Designing a minibinder against a Rhodobacterales peptidase

A protein surface that mixes oily side chains with polar groups poses a chemical problem: covering the oily parts is favorable, but any polar group stripped of its water needs a new partner. The site on this target, a peptidase from Rhodobacterales, presents such a mixture across helices, loops and strands. The binder is a 66-residue miniprotein that meets it with two helices.

Target sequence: MSDDPGARVVTIARDWIGTPYLHQASRRGVGCDCLGLLRGVWRTLYGAEPAALPPYSGDWGEPAGDELLWRAMALYFVPAQGENLGDVALFRMRANGVAKHLGIVSGLAEQGAFIHAYTGHGVVESALTRPWRRRIVARFQFP

Starting binder sequence: MRQKTWGELFKELFALSKVANKELIKIYDKYKGDSEKYEEEAEKGFKEFNKKKNKIKKQRQELLKQ

Predicted starting complex, target first:
């Protein structure tokens, strides 16, 4: 696989499974949130993170409806269609909320699967069931 | 023209992606109450973006062969 990082993204993300959930953290095995998981994968792929993100709250600007996480993804990630290994899915968990959850597509068979840092669970791999798929509002790839 | 470096191609992809992502967010905001229209308009944007993306990825592959 020449320059497509997708399979490498999944391999790296699997090493994060079991990392406890911790807001704004990005330390494998110690703690991370959903963006922190992506930051960890980025560091492994490219050696350094992009420019520092502005401070963010756990609600990602939800009271104001500002889509802060979507805008942050849009600054650094390649927009994508379809379903490919290593793609990042952006989820809106509540119809009247902002998109504030992320996952990495890790399996394509049957329902599919994704790796994500999920509150109360840490980094886990979950089946991309219909309820999860319905919540995807955008997809991205690592560059 | 000289051959671009990996870093230059990465920056081009990054810049192209920022523009494409801004347009997709605008399309989403405009048509979020009409998912069929959103998908139709987003598909048009992806066709143009994918042409440019694929050209950059091909250039990156040529560098890896060296």
């Amino acid at each position: 696989m020449s320059d497509d990082p997708g399979a490498r993204v999944v391999t790296i993300a699997r090493d994060w499974i079991g990392t406890p959930y911790l807001h704004q953290a990005s330390r494998r095995g110690v703690g991370c949130d959903c963006l922190g998981l992506l930051r960890g994968v980025w560091r492994t792929l490219y050696g350094a993170e992009p420019a520092a993100l502005p401070p963010y709250s756990g609600d990602w600007g939800e009271p104001a409806g500002d889509e802060l996480l979507w805008r942050a993804m849009a600054l650094y990630f390649v927009p994508a269609q379809g379903e490919n290994l290593g793609d990042v899915a952006l989820f809106r968990m509540r119809a009247n909320g902002v998109a504030k959850h992320l996952g990495i597509v890790s399996g394509l068979a049957e329902q599919g699967a994704f790796i994500h840092a999920y509150t109360g669970h840490g980094v886990v791999e979950s089946a991309l069931t219909r309820p999860w798929r319905r919540r995807i509002v955008a997809r991205f790839q690592f560059p | 023209m000289r051959q671009k470096t990996w870093g230059e191609l990465f920056k081009e992809l990054f810049a192209l992606s920022k523009v494409a992502n801004k347009e997709l967010i605008k399309i989403y905001d405009k048509y979020k109450g009409d998912s069929e229209k959103y998908e139709e308009e987003a598909e048009k944007g992806f066709k143009e973006f994918n042409k440019k993306k694929n050209k950059i990825k091909k250039q990156r592959q040529e560098l890896l062969k060296q």

All structures and outcomes here are computed predictions, untested by experiment. Each variant is made from, and compared with, the current lead, meaning the best design so far. Edits always refer to binder residues.

Problem: How does I25E affect the binder compared with the starting design?

Solution: It probably underperforms by a wide margin. I25, in helix 1, rests against target W70, and with glutamate there the binder has no reliable predicted placement. A likely reason is that a carboxylate is costly to remove from water and replaces hydrocarbon poorly against an aromatic ring. The edit is dropped.

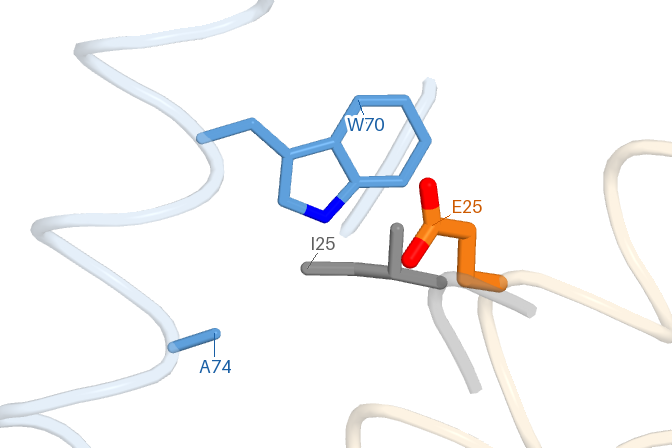
I25E beside target W70 and A74, with the old side chain gray, the new one orange and target residues blue. Each close-up shows one of several predicted models, with close polar atoms joined by dashes; the discussion ignores those that don't recur across predictions.

Problem: Does N21I make the association with the target less stable?

Solution: Yes, it is predicted to be far less stable. N21, in helix 1, hydrogen bonds to the backbone of target A74 and F77 and fits against A74 and P79. An isoleucine side chain cannot make those bonds, which may explain why no convincing complex emerges. N21 stays.

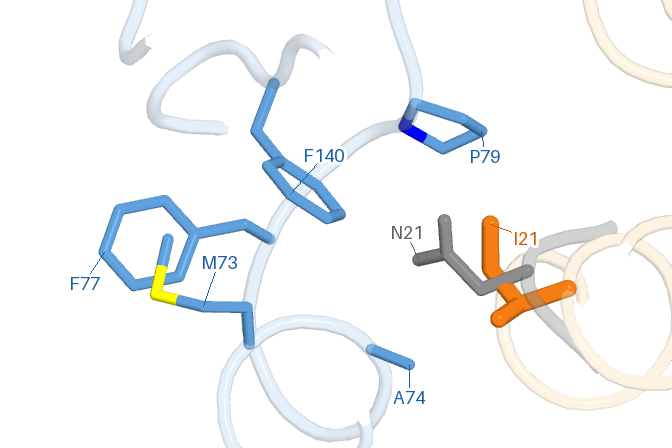
N21I, laid onto the earlier design's pose, near target A74, F77 and P79.

Problem: With F10Q, S17T and R60M, is binding tightened or loosened?

Solution: Greatly loosened, by the prediction. In the current lead, F10 lies against target Y46 and P143, S17 touches target V78, and R60, in helix 2, forms a salt bridge with target D3. The variant cannot be placed with confidence. The lost ring, the added branch or the lost charge could each be responsible, and none of the edits is kept.

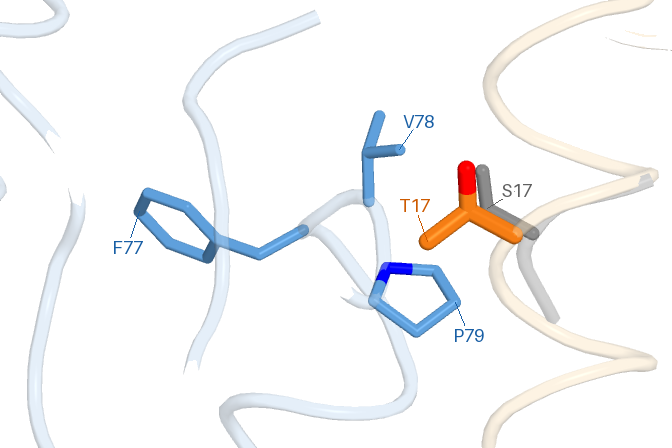
S17T, laid onto the earlier design's pose, with target F77, V78 and P79.

Problem: Do F46R and R60E give better affinity than the current lead has?

Solution: No, the expected affinity is much poorer. F46, in helix 2, covers target loop residues P79, A80 and Q81. Arginine brings a charge to that patch, while R60E puts an acid where the binder faced acidic target D3. Either could account for the lack of a dependable binding position, and both are discarded.

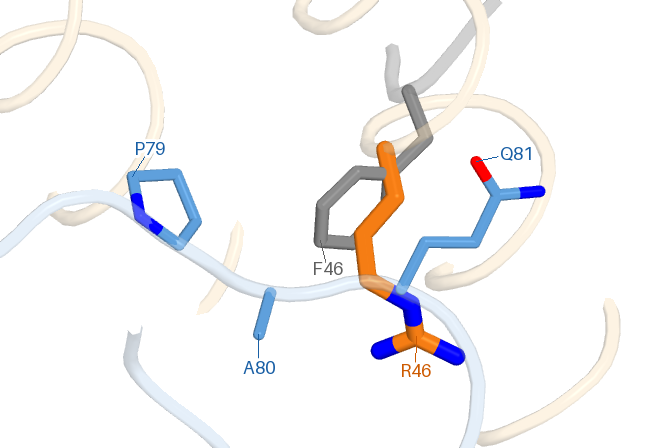
F46R with target P79, A80 and Q81.

Problem: Does the variant with F10S and S17V show enhanced affinity?

Solution: No, predicted affinity is sharply diminished, and the binder's placement becomes uncertain. Serine is probably too small to replace the F10 ring against target Y46 and P143, and branched valine may crowd the spot where S17 meets target V78. These effects cannot be separated, and the starting design remains the current lead.

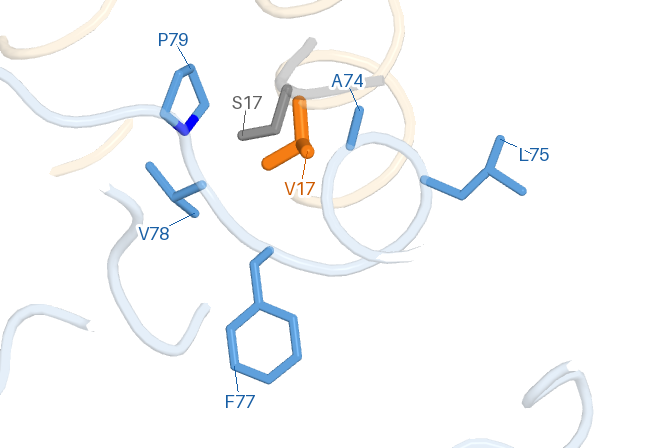
S17V near target L75, V78 and P79.

Problem: Should the F46L variant bind worse than the current lead?

Solution: No, it is expected to bind about as well. Leucine still touches target Q81 but no longer reaches P79 or A80, and binder E43 loses its hydrogen bond to Q81. A smaller nonpolar side chain thus seems adequate here, and that hydrogen bond looks dispensable. With no gain, F46 is retained.

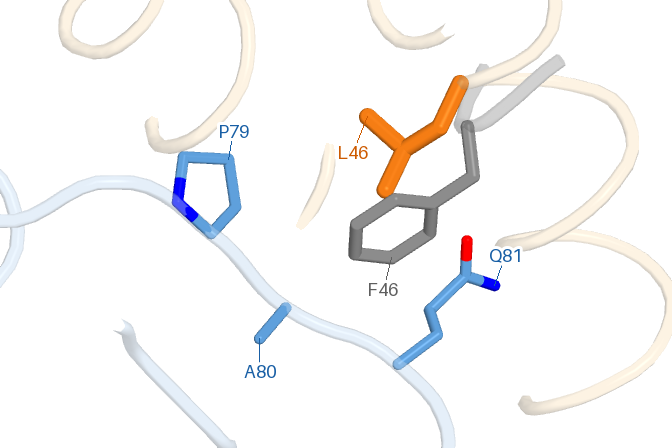
F46L with target P79, A80 and Q81.

Problem: How do K18I and K58R affect the binder compared with the current lead?

Solution: The variant probably outperforms it. Position 18, in helix 1, touches target L75 before and after, and isoleucine plausibly suits that leucine better than charged lysine does. Elsewhere, binder I25 gains contact with target R71, and binder Y38 gains a hydrogen bond to the backbone of target V137. Position 58 makes no lasting target contact in either form, though an indirect contribution is possible. Both edits are carried forward.

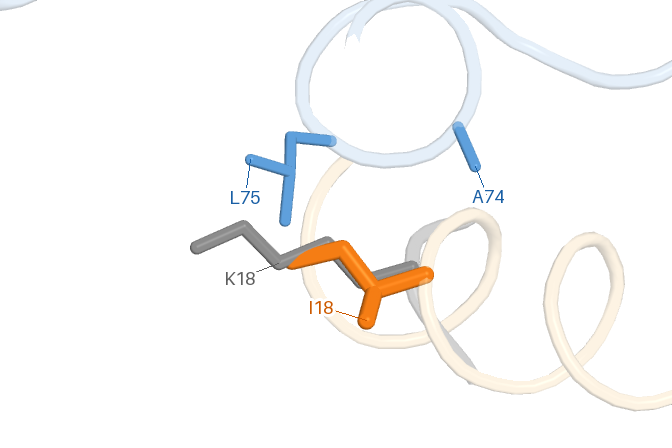
K18I beside target A74 and L75.

Problem: Do I25L, S35D and A42K make the association less stable?

Solution: No, the modelled association becomes more stable. L25 keeps the contacts of isoleucine with target W70 and R71. In helix 2, position 35 still has no steady partner on the target, and K42 only grazes target V137. Binder Y28 stops packing against target R92. These contacts do not explain the gain, but all three edits enter the current lead.

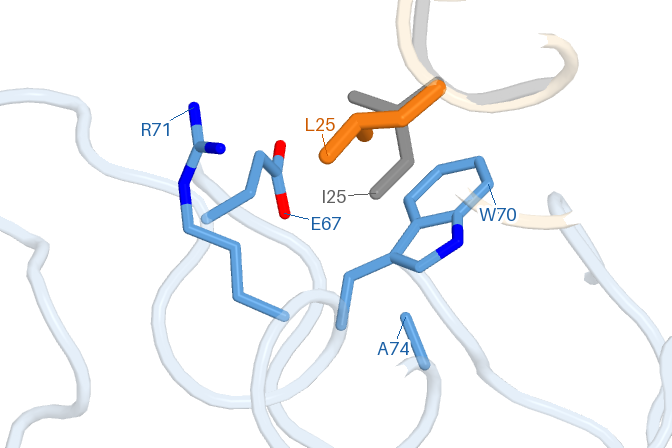
I25L among target E67, W70, R71 and A74.

Problem: With L13M, F14I and N21I, is binding tightened or loosened?

Solution: Loosened severely, according to the prediction. In the current lead, L13 sits against target V78 and P143, and F14 against target Y76. The variant has no trustworthy bound arrangement. N21I was very damaging alone, so losing its bonds to the target backbone could be enough, and little can be inferred about the other two edits. The variant is set aside.

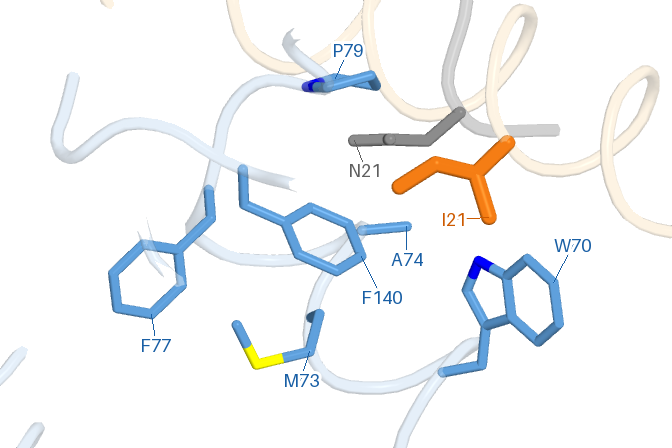
N21I near target W70, A74, F77 and P79.

Problem: Do E43M, R60M and Q61T give better affinity than the current lead has?

Solution: No, computed affinity is far poorer. Before these helix 2 edits, E43 hydrogen bonds to target Q81, R60 bonds to the backbone of target D3, and Q61 brushes target M1 and D3. None of the replacements holds a steady contact, and binder L64 also loses D3. Releasing the target's N-terminal loop is a plausible cause, though no single edit is isolated. None is adopted.

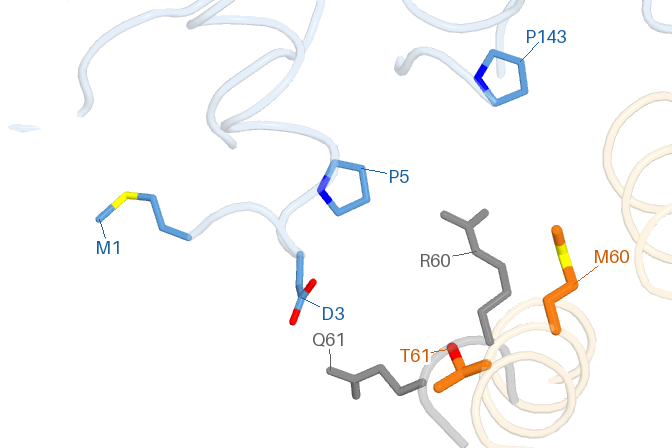
R60M and Q61T with target M1, D3, P5 and P143.

Problem: Does the variant with N21E, E43S and N50S show enhanced affinity?

Solution: No, modelled affinity is greatly diminished, with no well-defined complex. Unlike asparagine, a charged glutamate side chain cannot donate a hydrogen bond, so it probably suits the backbone at target A74 and F77 poorly. Binder E43 and N50 both hydrogen bond to target Q81 in the current lead, and serines may be too short to reach it. The current lead is unchanged.

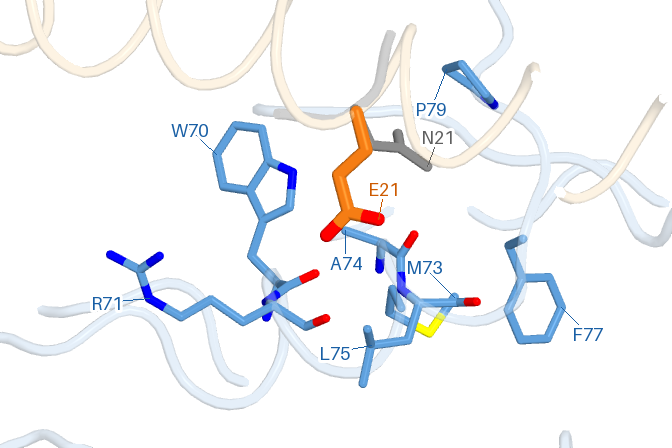
N21E, laid onto the earlier design's pose, near target A74, F77 and P79.

Problem: Should the variant with S17T, L25I and K57I bind worse than the current lead?

Solution: Yes, it is predicted to bind much worse. T17 touches target P79 where serine touched V78, and I25 keeps target W70 but loses R71. I57 gives up the faint contacts of lysine with target D3, D4 and Q141, and binder L64 again loses D3. Every variant so far with a branched residue at 17 has fared badly, which hints at limited room, but each carried other edits too. These edits are dropped.

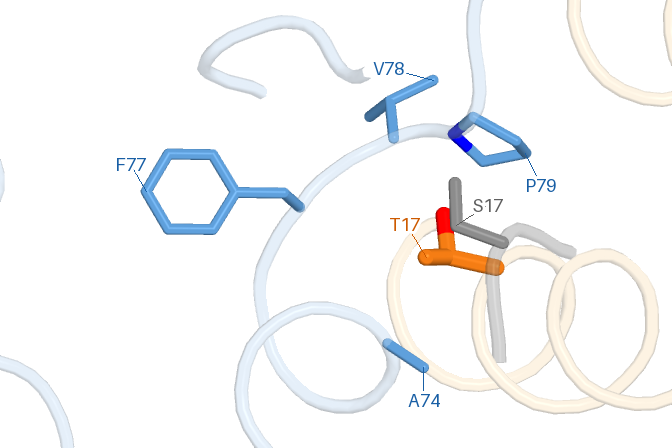
S17T with target A74, F77, V78 and P79.

Problem: How does Q61I affect the binder compared with the current lead?

Solution: It probably matches the current lead. Glutamine, near the end of helix 2, only skims target M1 and D3, and isoleucine skims M1 alone. So marginal a contact appears to tolerate either chemistry, which suggests that Q61T was not the main trouble earlier. Q61 stays.

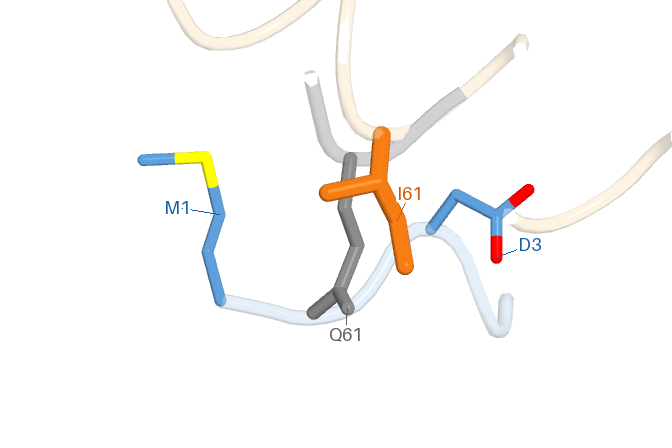
Q61I beside target M1 and D3.

Problem: Does F14I make the association less stable?

Solution: No, it is predicted to become more stable. Isoleucine, in helix 1, keeps the contact with target Y76 and adds P143. Around it, binder W6 gains a hydrogen bond to target D3, binder F10 reaches target W42, and binder I18 regains contact with target L75, while binder S17 leaves target V78. The smaller side chain may let the helix settle more snugly. F14I is carried forward, and its earlier appearance alongside N21I shows how a useful edit can be masked.

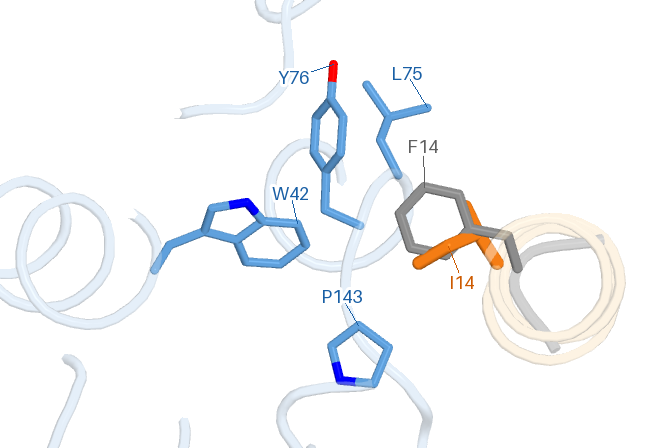
F14I among target W42, L75, Y76 and P143.

Problem: With N21Y and F46V, is binding tightened or loosened?

Solution: Much loosened, as modelled, and no credible placement remains. Tyrosine is probably too bulky to reproduce the bonds from N21 to the backbone of target A74 and F77. Valine also offers less surface than F46 to target P79, A80 and Q81. Earlier results point toward position 21, but F46V is not tested alone. Neither edit is kept.

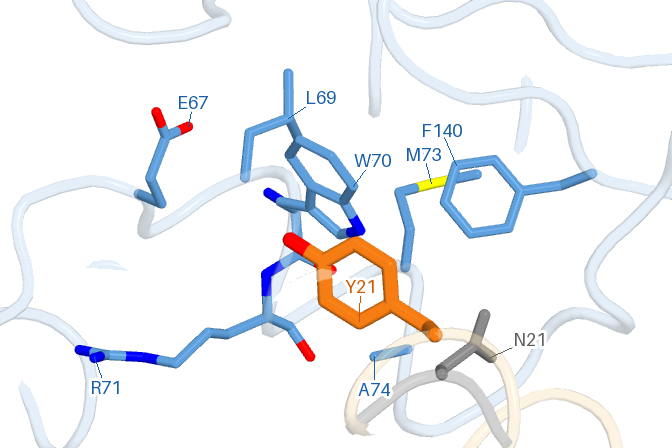
N21Y, laid onto the earlier design's pose, near target W70, M73, A74 and F140.

Problem: Does F49R give better affinity than the current lead has?

Solution: No, predicted affinity is far poorer. F49, in helix 2, covers target V78 and P79, and with arginine the bound position is no longer clear. These nonpolar side chains offer nothing to offset a buried charge, so the edit likely costs both packing and hydration. F49 stays.

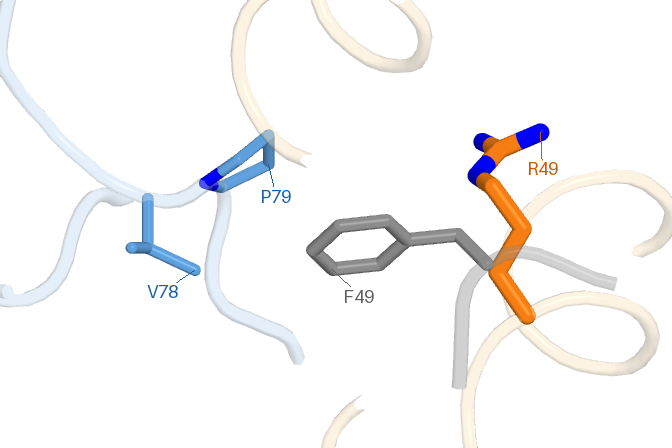
F49R beside target V78 and P79.

Problem: Does the variant with F10H, I18K and K42A show enhanced affinity?

Solution: No, computed affinity is comparable. H10 keeps target Y46 and P143 but loses W42, K18 still touches target L75, and A42 has no steady contact. Binder Y28 and Y38 lose target V137, and binder N50 loses its bond to target Q81. In exchange, binder I14 reaches target W42, binder S17 returns to target V78, and binder K57 forms a salt bridge with target D3. The gains may offset the losses, with the histidine ring standing in for phenylalanine. The edits are not adopted.

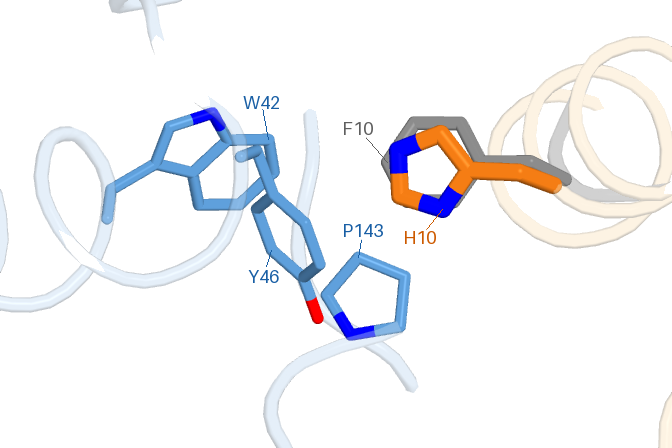
F10H among target W42, Y46 and P143.

The best design overall is therefore the one produced by the single F14I edit, which also carries K18I, I25L, S35D, A42K and K58R. It is predicted to bind far better than the starting design, with a confidently modelled interface.

Final binder sequence: MRQKTWGELFKELIALSIVANKELLKIYDKYKGDDEKYEEEKEKGFKEFNKKKNKIKRQRQELLKQ

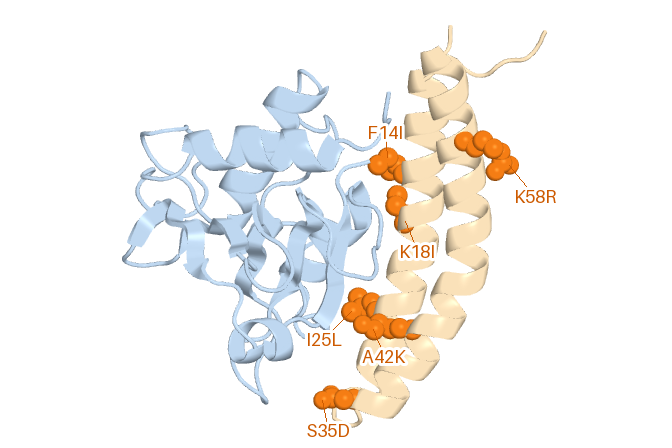
The whole final complex, with the target pale blue, the binder pale orange and side chains that differ from the start as orange spheres.

The predictions favor a largely nonpolar binder face built around one polar anchor, N21, which bonds to the backbone of target A74 and F77. Every variant that replaces it fares far worse. Along helix 1, they favor a ring at 10 against target Y46 and P143, isoleucine over phenylalanine at 14 against target Y76, and an aliphatic residue at 25 against target W70. Position 18 can meet target L75 with isoleucine or lysine, and small serine is the safest choice at 17, although that evidence comes from combined edits.

On helix 2, the predictions favor phenylalanine at 49 over target V78 and P79, and phenylalanine or leucine at 46 beside target Q81. Arginine at 60 facing target D3 also looks worth keeping, though it is never edited alone, while 61 accepts glutamine or isoleucine. The changes they most clearly disfavor are removing the amide at 21 and putting a charge on a nonpolar contact, as with glutamate at 25 or arginine at 49.